The target is the response regulatory domain of the transcriptional regulator CitB from Klebsiella pneumoniae: TTLIVEDEPMLAEILVDNIKQFPQFDVIGIADKLESARKQLRLYQPQLILLDNFLPDGKGIDLIRHAVSTHYKGRIIFITADNHMETISEALRLGVFDYLIKPVHYQRLQHTLERFA

The starting binder is an antibody Fv: VH: EVQLVQSGAEVKKPGSSVKVSCKASGGTFSRYPYSWVRQAPGQGLEWMGAINLLLDTINYAQKFQGRVTITADESTSTAYMELSSLRSEDTAVYYCAREDRGYASIHYWGQGTLVTVSS VL: NFMLTQPHSVSESPGKTVTISCTRSSGDISDAYVQWYQQRPGSAPTTVIYEDNKRFSGVPDRFSGSIDSSSNSASLTISGLKTEDEADYYCQSAGGQGYELIFGGGTKLTVL

Co-folded model of the target and the binder:
Amino acid sequence: TTLIVEDEPMLAEILVDNIKQFPQFDVIGIADKLESARKQLRLYQPQLILLDNFLPDGKGIDLIRHAVSTHYKGRIIFITADNHMETISEALRLGVFDYLIKPVHYQRLQHTLERFA
Amino acid sequence: EVQLVQSGAEVKKPGSSVKVSCKASGGTFSRYPYSWVRQAPGQGLEWMGAINLLLDTINYAQKFQGRVTITADESTSTAYMELSSLRSEDTAVYYCAREDRGYASIHYWGQGTLVTVSS
Amino acid sequence: NFMLTQPHSVSESPGKTVTISCTRSSGDISDAYVQWYQQRPGSAPTTVIYEDNKRFSGVPDRFSGSIDSSSNSASLTISGLKTEDEADYYCQSAGGQGYELIFGGGTKLTVL
């Protein structure tokens, strides 16, 4: 099961469509802000989170910290427009499965999903 | 303006089935979940299930698993709920409802469809 | 799953403030958003509060929602009470296992 955390509706729909092409993945929910993402993480306990860093109510890196503090056992793919090395380094130290720089290209997304599977 | 218009009242015999329709307008039909909620006379609201066309998911309340079927027709922007093996305690007003995406939160309600089950 | 418990009825005079509680029996009230619906006699429900404390379009700002984690409850508060506020009020949250909407038992508000 997969949770998508993305505030841009068009990108969220593109991510859903891409994930549906892989039969081993099911999208269980979409969160368009950090608060909703925390609730859906607890409610659904997804195996995979596709997580945008910039959300209307905070940064996606904070959801990663929350997941670590609550002993989340799934994996996170971190998506960011921010190519500041400190943000990427922090995400990697927290144990994200992969990171992607916006704009997210189809082939790059497919590659990381295939590695996860 | 979002509107949910349901089919008219029905009188059914025990053991039969009913199929209630809910035509949505004023938005993009396939981008929102649609819930079905019933209310027996003098009683509270009871969730039956929901269909989410964006995620291709259908969820049913445990109580109704096996008796309820929720479907949708995107070409007519219409959701359907069919309840089988009707009993007298299924007499209720049946509401369709449009949820907000991803929050399990009903924003819009249909007018309700009275289904009466009597011998 | 859990239950949402509401008082069966509440009453208050016009112009006053009333608070309707919604207590979650197990798990944390903050695990999911709480909504509030109003149902006038003979009518379909309408949405008053969503996402704990956001007013739906057209809802007067005398309606407010809140969460109290210490009592594991949500509350609907109506200030400046009017006779038109007389209705049944339902809280609703999401279940802890999969996708399920859970309603409270409802509260009849009488405006005397």

The site includes a hydrophobic patch (Val16, Val27, Ile28, Ile30), nearby charges (Glu13, Lys20), and a largely polar stretch from Asp32 to Tyr44. Binder residues are marked HC (heavy chain) or LC (light chain) and numbered sequentially along each chain; unmarked residues are the target's. All structures and outcomes here are computed, not measured.

## Round 1: LC 51

Q: LC Glu51 forms a salt bridge with Lys33. What does shortening it with LC E51D do?

A: The variant ranks worse than the start. LC Asp51 keeps the bridge, so the contacts do not explain the drop.

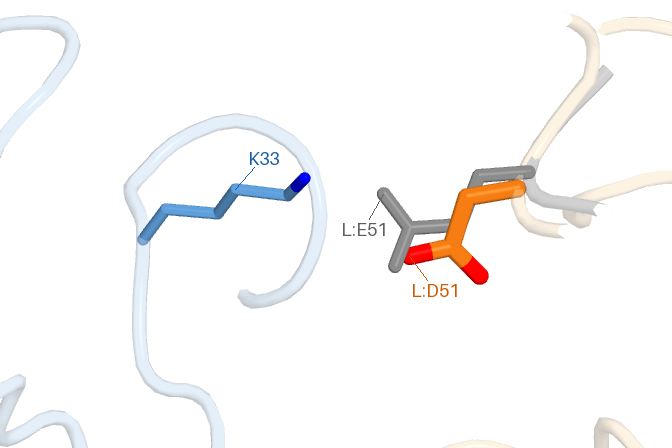
LC E51D beside Lys33, with the old side chain gray, the new one orange and the target blue. Each close-up shows one of several predicted models, with close polar atoms joined by dashes; the description keeps to bonds found in a majority of the models.

## Round 2: HC 55, LC 32

Q: HC Leu55 rests against Val16, Val27, Ile28 and Ile30, while LC Ala32 grazes Lys39. How does HC L55Q/LC A32Q fare?

A: It ranks far worse, with no reliable binding pose. A polar amide probably suits the hydrophobic patch poorly, though either mutation could be responsible.

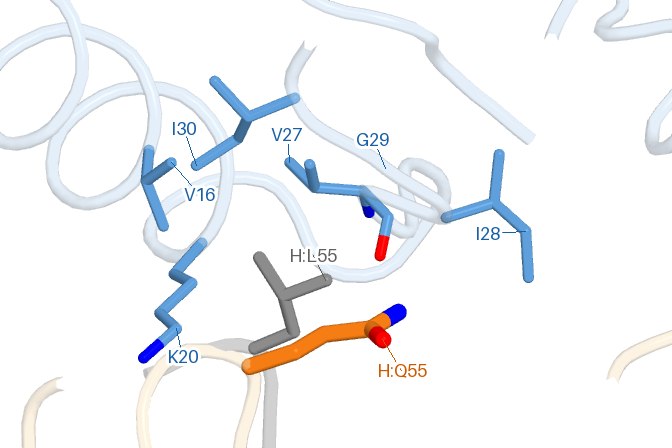
HC L55Q, overlaid on the earlier pose, with Val16, Lys20 and Val27 to Ile30.

## Round 3: LC 33 and 95

Q: LC Tyr33 hydrogen-bonds to Glu35 and lies against Glu35, Ser36 and Lys39; LC Gly95 brushes Leu43. What follows from LC Y33N/G95S?

A: The ranking is far worse, and the complex cannot be modelled with confidence. Asparagine lacks tyrosine's reach and broad ring, a plausible cause, although the serine may contribute.

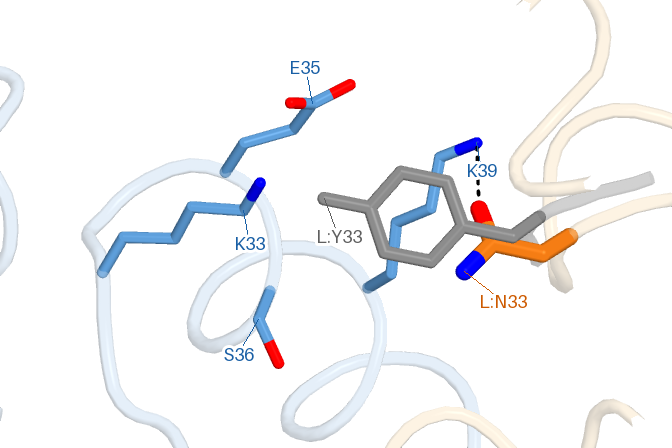
LC Y33N with Lys33, Glu35, Ser36 and Lys39.

## Round 4: HC 31, LC 33 and 96

Q: HC Arg31 pairs with Glu13, LC Tyr33 bonds to Glu35, and LC Gly96 skims Leu43. What about HC R31K with LC Y33N/G96K?

A: This ranks far worse and gives no dependable pose. Losing the tyrosine is again a suspect, but the three effects cannot be separated.

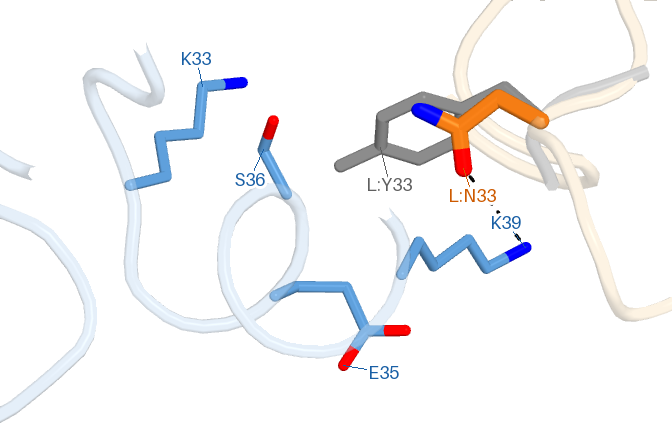
LC Y33N facing Lys33, Glu35, Ser36 and Lys39.

## Round 5: HC 56 and 102, LC 98

Q: HC Asp56 forms a salt bridge with Lys20, HC Gly102 makes a backbone hydrogen bond to Gln40, and LC Gly98 grazes Leu43 and Tyr44. Where does HC D56G/G102P with LC G98P land?

A: It ranks better, and all three mutations carry forward. HC Pro102 keeps the Gln40 bond and adds packing against Ala31. HC Gly56 only brushes Lys20, and LC Pro98 has no stable contact.

Elsewhere, HC Arg31 settles against Glu13, HC Arg101 meets Ile30, and LC Ser30 gains a backbone hydrogen bond to Arg42. The prolines may stiffen their loops enough to outweigh the lost salt bridge, but no single mutation can be credited.

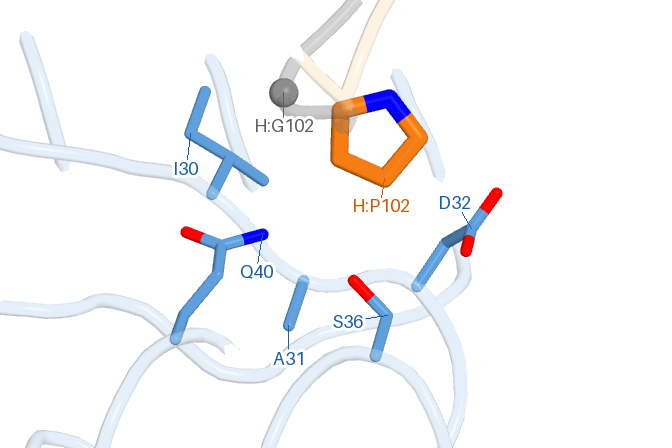
HC G102P among Ile30, Ala31, Asp32, Ser36 and Gln40.

## Round 6: LC 96

Q: LC Gly96 makes only glancing contact with Leu43 and Tyr44. What happens with LC G96N?

A: It ranks far worse than the best design so far, with no credible pose. There may be little room here, or the loop may need a backbone shape that glycine adopts most easily.

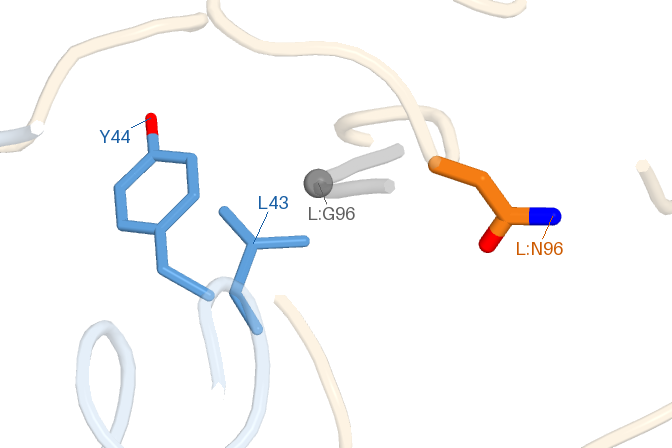
LC G96N near Leu43 and Tyr44.

## Round 7: HC 99

Q: HC Glu99 has no lasting contact with the target. Does HC E99L matter?

A: Yes, the design ranks far worse and its pose becomes uncertain. Target contacts offer no explanation; perhaps the glutamate supports the shape of CDR-H3 from within the antibody.

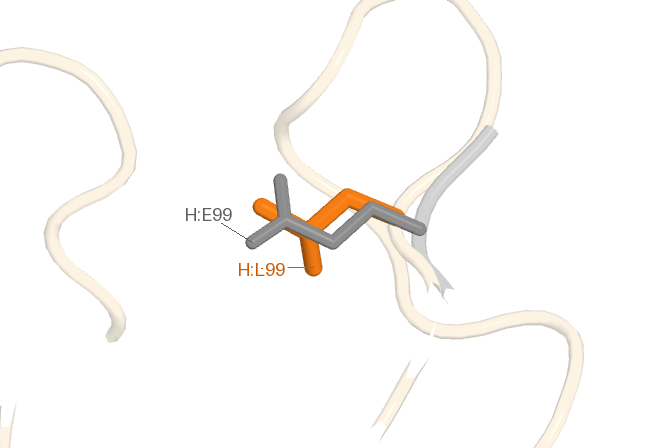
HC E99L, with no target residue near enough to draw.

## Round 8: HC 102 and 103, LC 95

Q: HC Pro102 contacts Ala31 and Gln40, HC Tyr103 hydrogen-bonds to Asp32 and leans on Ser36, and LC Gly95 skims Leu43. How does HC P102M/Y103L with LC G95E compare?

A: The combination ranks worse. HC Met102 lies against Ile30 and Asp32, HC Leu103 loses steady contact, and LC Glu95 still just skims Leu43. HC Arg101 trades Ile30 for a salt bridge with Glu13. The lost tyrosine contacts are a likely cost, since leucine has no hydroxyl to offer Asp32.

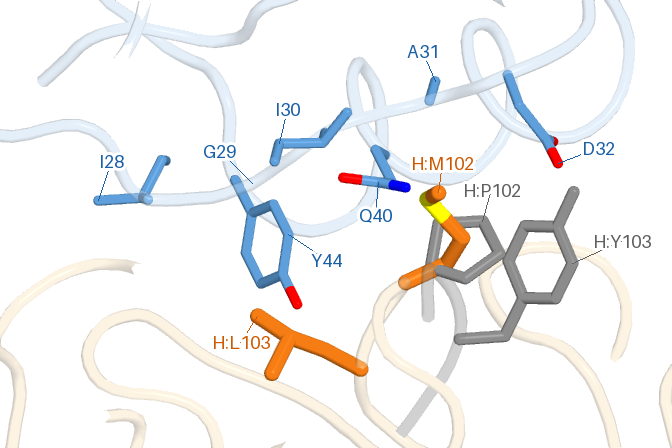
HC P102M/Y103L with Ile28 to Asp32, Gln40 and Tyr44.

## Round 9: LC 30, 51 and 95

Q: LC Ser30 makes backbone hydrogen bonds to Lys39 and Arg42, LC Glu51 pairs with Lys33, and LC Gly95 brushes Leu43. What comes of LC S30Y/E51Q/G95E?

A: A far worse ranking results, without a trustworthy pose. Neutral glutamine cannot form the salt bridge, though added bulk at the other positions could matter as much.

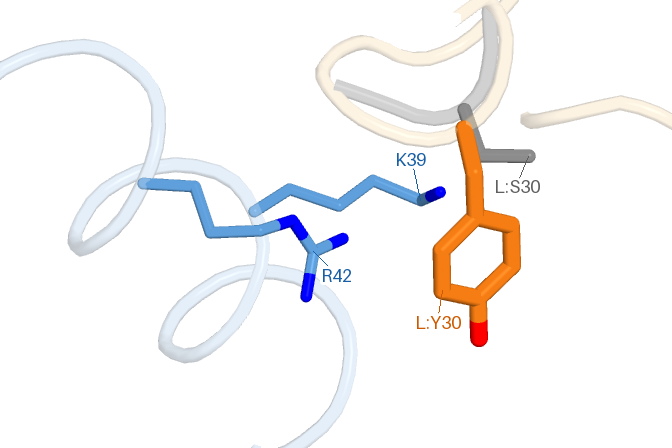
LC S30Y beside Lys39 and Arg42.

## Round 10: LC 30

Q: LC Ser30 bonds to Lys39 and Arg42 through its backbone. What does LC S30T change?

A: It ranks about the same, so serine stays. LC Thr30 keeps the bond to Lys39 but not to Arg42, which suggests that the latter adds little.

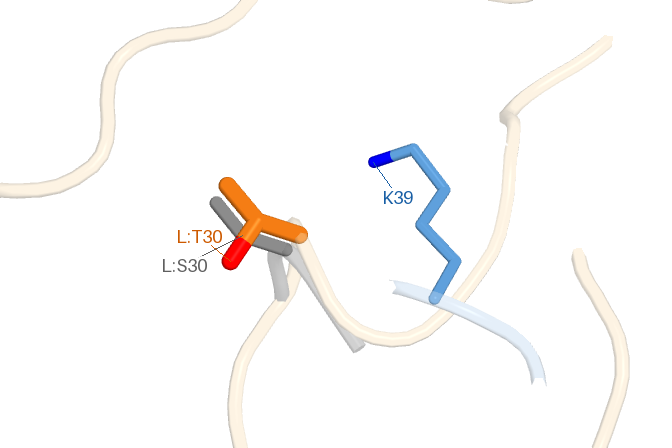
LC S30T next to Lys39.

## Round 11: HC 101

Q: HC Arg101 lies against Ile30. What if HC R101M removes its charge?

A: The ranking holds roughly level, and arginine is retained. HC Met101 also meets Ile30, so a long aliphatic stem seems sufficient in this design.

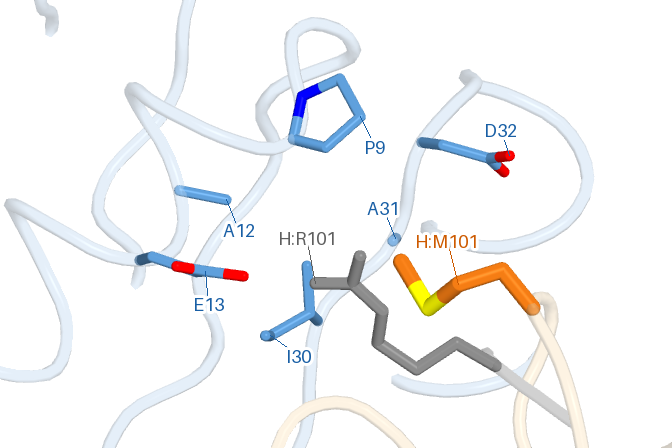
HC R101M with Pro9, Ala12, Glu13 and Ile30 to Asp32.

## Round 12: HC 53, LC 52

Q: HC Leu53 lightly touches Lys20, as LC Asp52 does Lys39. How does HC L53F/LC D52N turn out?

A: The pair ranks far worse, and no convincing pose emerges. Such faint contacts hardly explain this. The ring might crowd CDR-H2, or the negative charge near Lys39 might be missed.

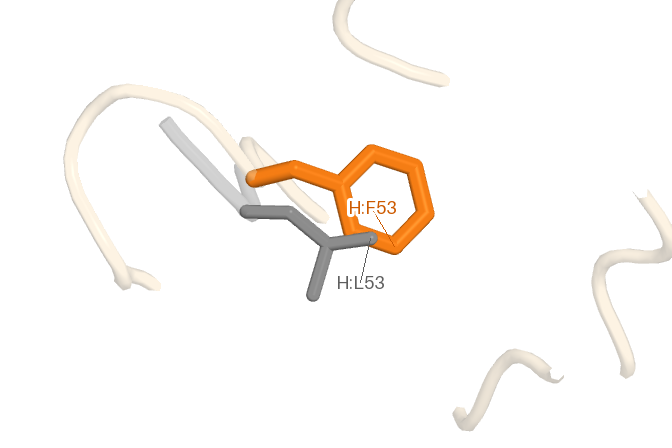
HC L53F, with no target residue in drawing range.

## Round 13: HC 53, LC 33 and 99

Q: HC Leu53 grazes Lys20, LC Tyr33 engages Glu35 and Lys39, and LC Tyr99 rests on Tyr44. What is the effect of HC L53Y with LC Y33R/Y99F?

A: It ranks far worse and cannot be placed reliably. Replacing LC Tyr33 and putting a ring at HC 53 both echo earlier setbacks, but neither is tested alone.

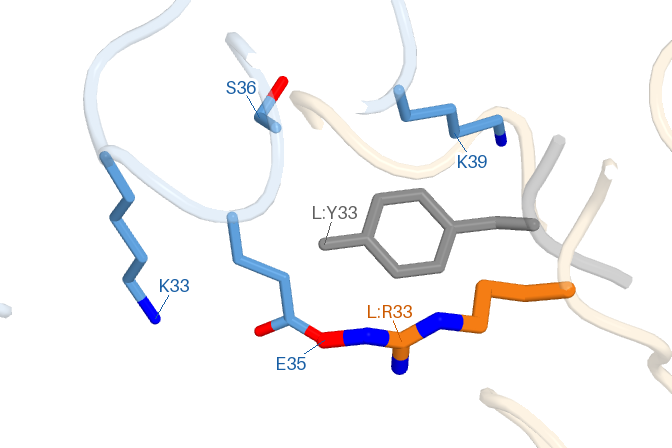
LC Y33R with Lys33, Glu35, Ser36 and Lys39.

## Round 14: HC 102

Q: HC Pro102 sits against Ala31 and makes a backbone hydrogen bond to Gln40. What does HC P102I do?

A: It ranks better and becomes the best design so far. HC Ile102 packs against Ile30 and Asp32 instead, HC Leu54 reaches Ile30, and salt bridges form from HC Arg31 to Asp17 and HC Arg101 to Glu13. Those arginines lose their packing on Glu13 and Ile30 respectively, and LC Tyr33 loses its bond to Glu35.

The branched hydrophobic side chain may fit well beside Ile30. Methionine makes similar contacts in round 8, hinting that its companion mutations cause that decline.

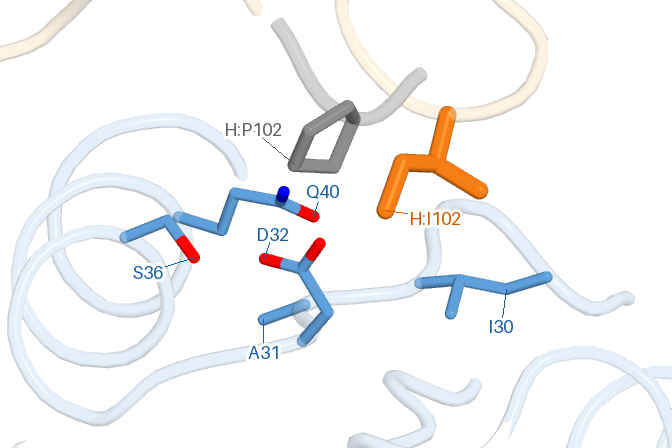
HC P102I among Ile30, Ala31, Asp32, Ser36 and Gln40.

## Round 15: HC 54 and 103, LC 96

Q: HC Leu54 touches Glu13 and Ile30 and has a backbone bond to Lys20. HC Tyr103 hydrogen-bonds to Asp32 and Ser36, and LC Gly96 skims Leu43 and Tyr44. How does HC L54K/Y103L with LC G96A fare?

A: The variant ranks far worse. HC Lys54 gains a salt bridge to Asp17, but both it and HC Leu55 lose Ile30, and HC Arg31 loses Asp17. HC Leu103 only grazes Ser36 and Gln40, while LC Ala96 remains marginal.

The light chain gains some contacts, including the LC Tyr33 bond to Glu35. These probably cannot offset reduced packing on Ile30 and the missing HC Tyr103 bonds, and replacing the glycine may also cost something.

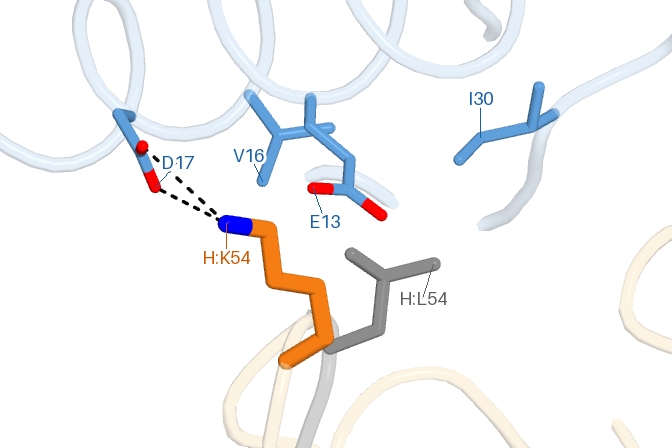
HC L54K with Glu13, Val16, Asp17 and Ile30.

## Round 16: HC 33 and 102

Q: HC Pro33 has no consistent target contact, and HC Ile102 lies against Ile30 and Asp32. What happens with HC P33A/I102P?

A: This ranks better, and both mutations are kept. HC Ala33 has no steady contact either, and HC Pro102 only brushes Ile30, Ser36 and Gln40. HC Arg101 gains packing on Pro9 and Ile30, HC Arg31 trades its Asp17 bridge for packing on Glu13, and HC Leu54 leaves Ile30.

With proline restored, only HC P33A separates this design from the lower-ranked one of round 5. Alanine therefore earns the credit over that design, perhaps by letting neighbouring loops settle differently.

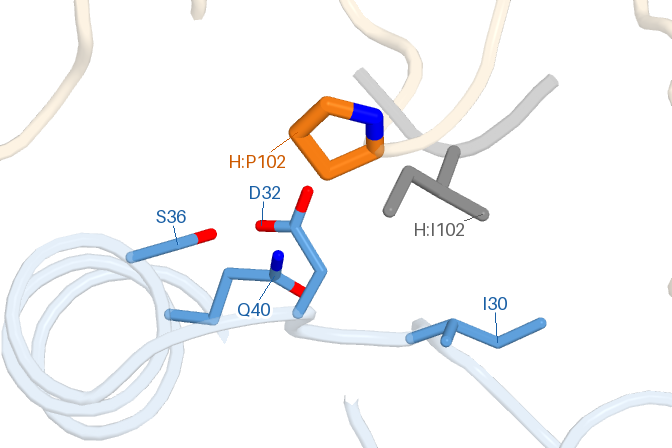
HC I102P with Ile30, Asp32, Ser36 and Gln40.

## What the predictions favor

The best design overall comes from round 16, carries HC P33A/D56G/G102P and LC G98P, and ranks far better than the start, with a confidently predicted interface: VH: EVQLVQSGAEVKKPGSSVKVSCKASGGTFSRYAYSWVRQAPGQGLEWMGAINLLLGTINYAQKFQGRVTITADESTSTAYMELSSLRSEDTAVYYCAREDRPYASIHYWGQGTLVTVSS VL: NFMLTQPHSVSESPGKTVTISCTRSSGDISDAYVQWYQQRPGSAPTTVIYEDNKRFSGVPDRFSGSIDSSSNSASLTISGLKTEDEADYYCQSAGGQPYELIFGGGTKLTVL

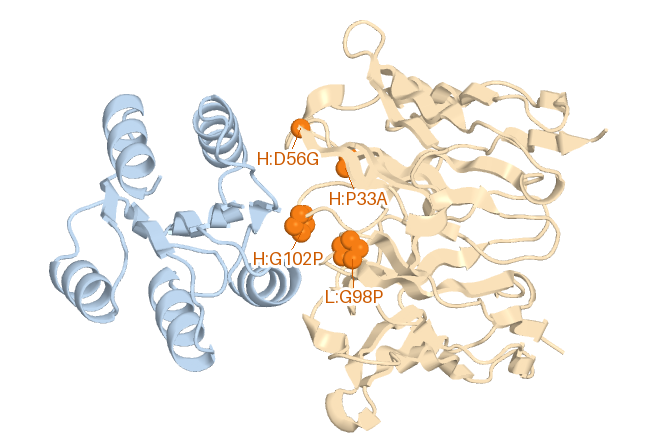
The final complex, with the target pale blue, the binder pale orange and side chains that differ from the start as orange spheres.

On the heavy chain, the predictions favor hydrophobic packing by HC Leu55 on Val16, Val27 and Ile30, with HC Leu54 alongside. HC Arg31 and HC Arg101 pair with Glu13, although methionine can replace the latter in an earlier design. Proline or isoleucine suits HC 102, and alanine suits HC 33.

On the light chain, they favor acids facing the target's basic residues: LC Asp31 with Arg42, LC Asp52 with Lys39, and LC Glu51, in preference to aspartate, with Lys33. Rings supply packing, with LC Tyr33 across Glu35, Ser36 and Lys39, and LC Tyr99 on Tyr44. LC Ser30 adds backbone bonds, while LC Ala32 and LC Gln97 engage Leu43.

The clearest mutations to avoid are LC G96N and HC E99L, each very costly alone although the original residue has little or no target contact. Evidence from combined mutations also argues against polar residues at HC 54 and 55, rings at HC 53, and replacing LC Tyr33 or HC Tyr103.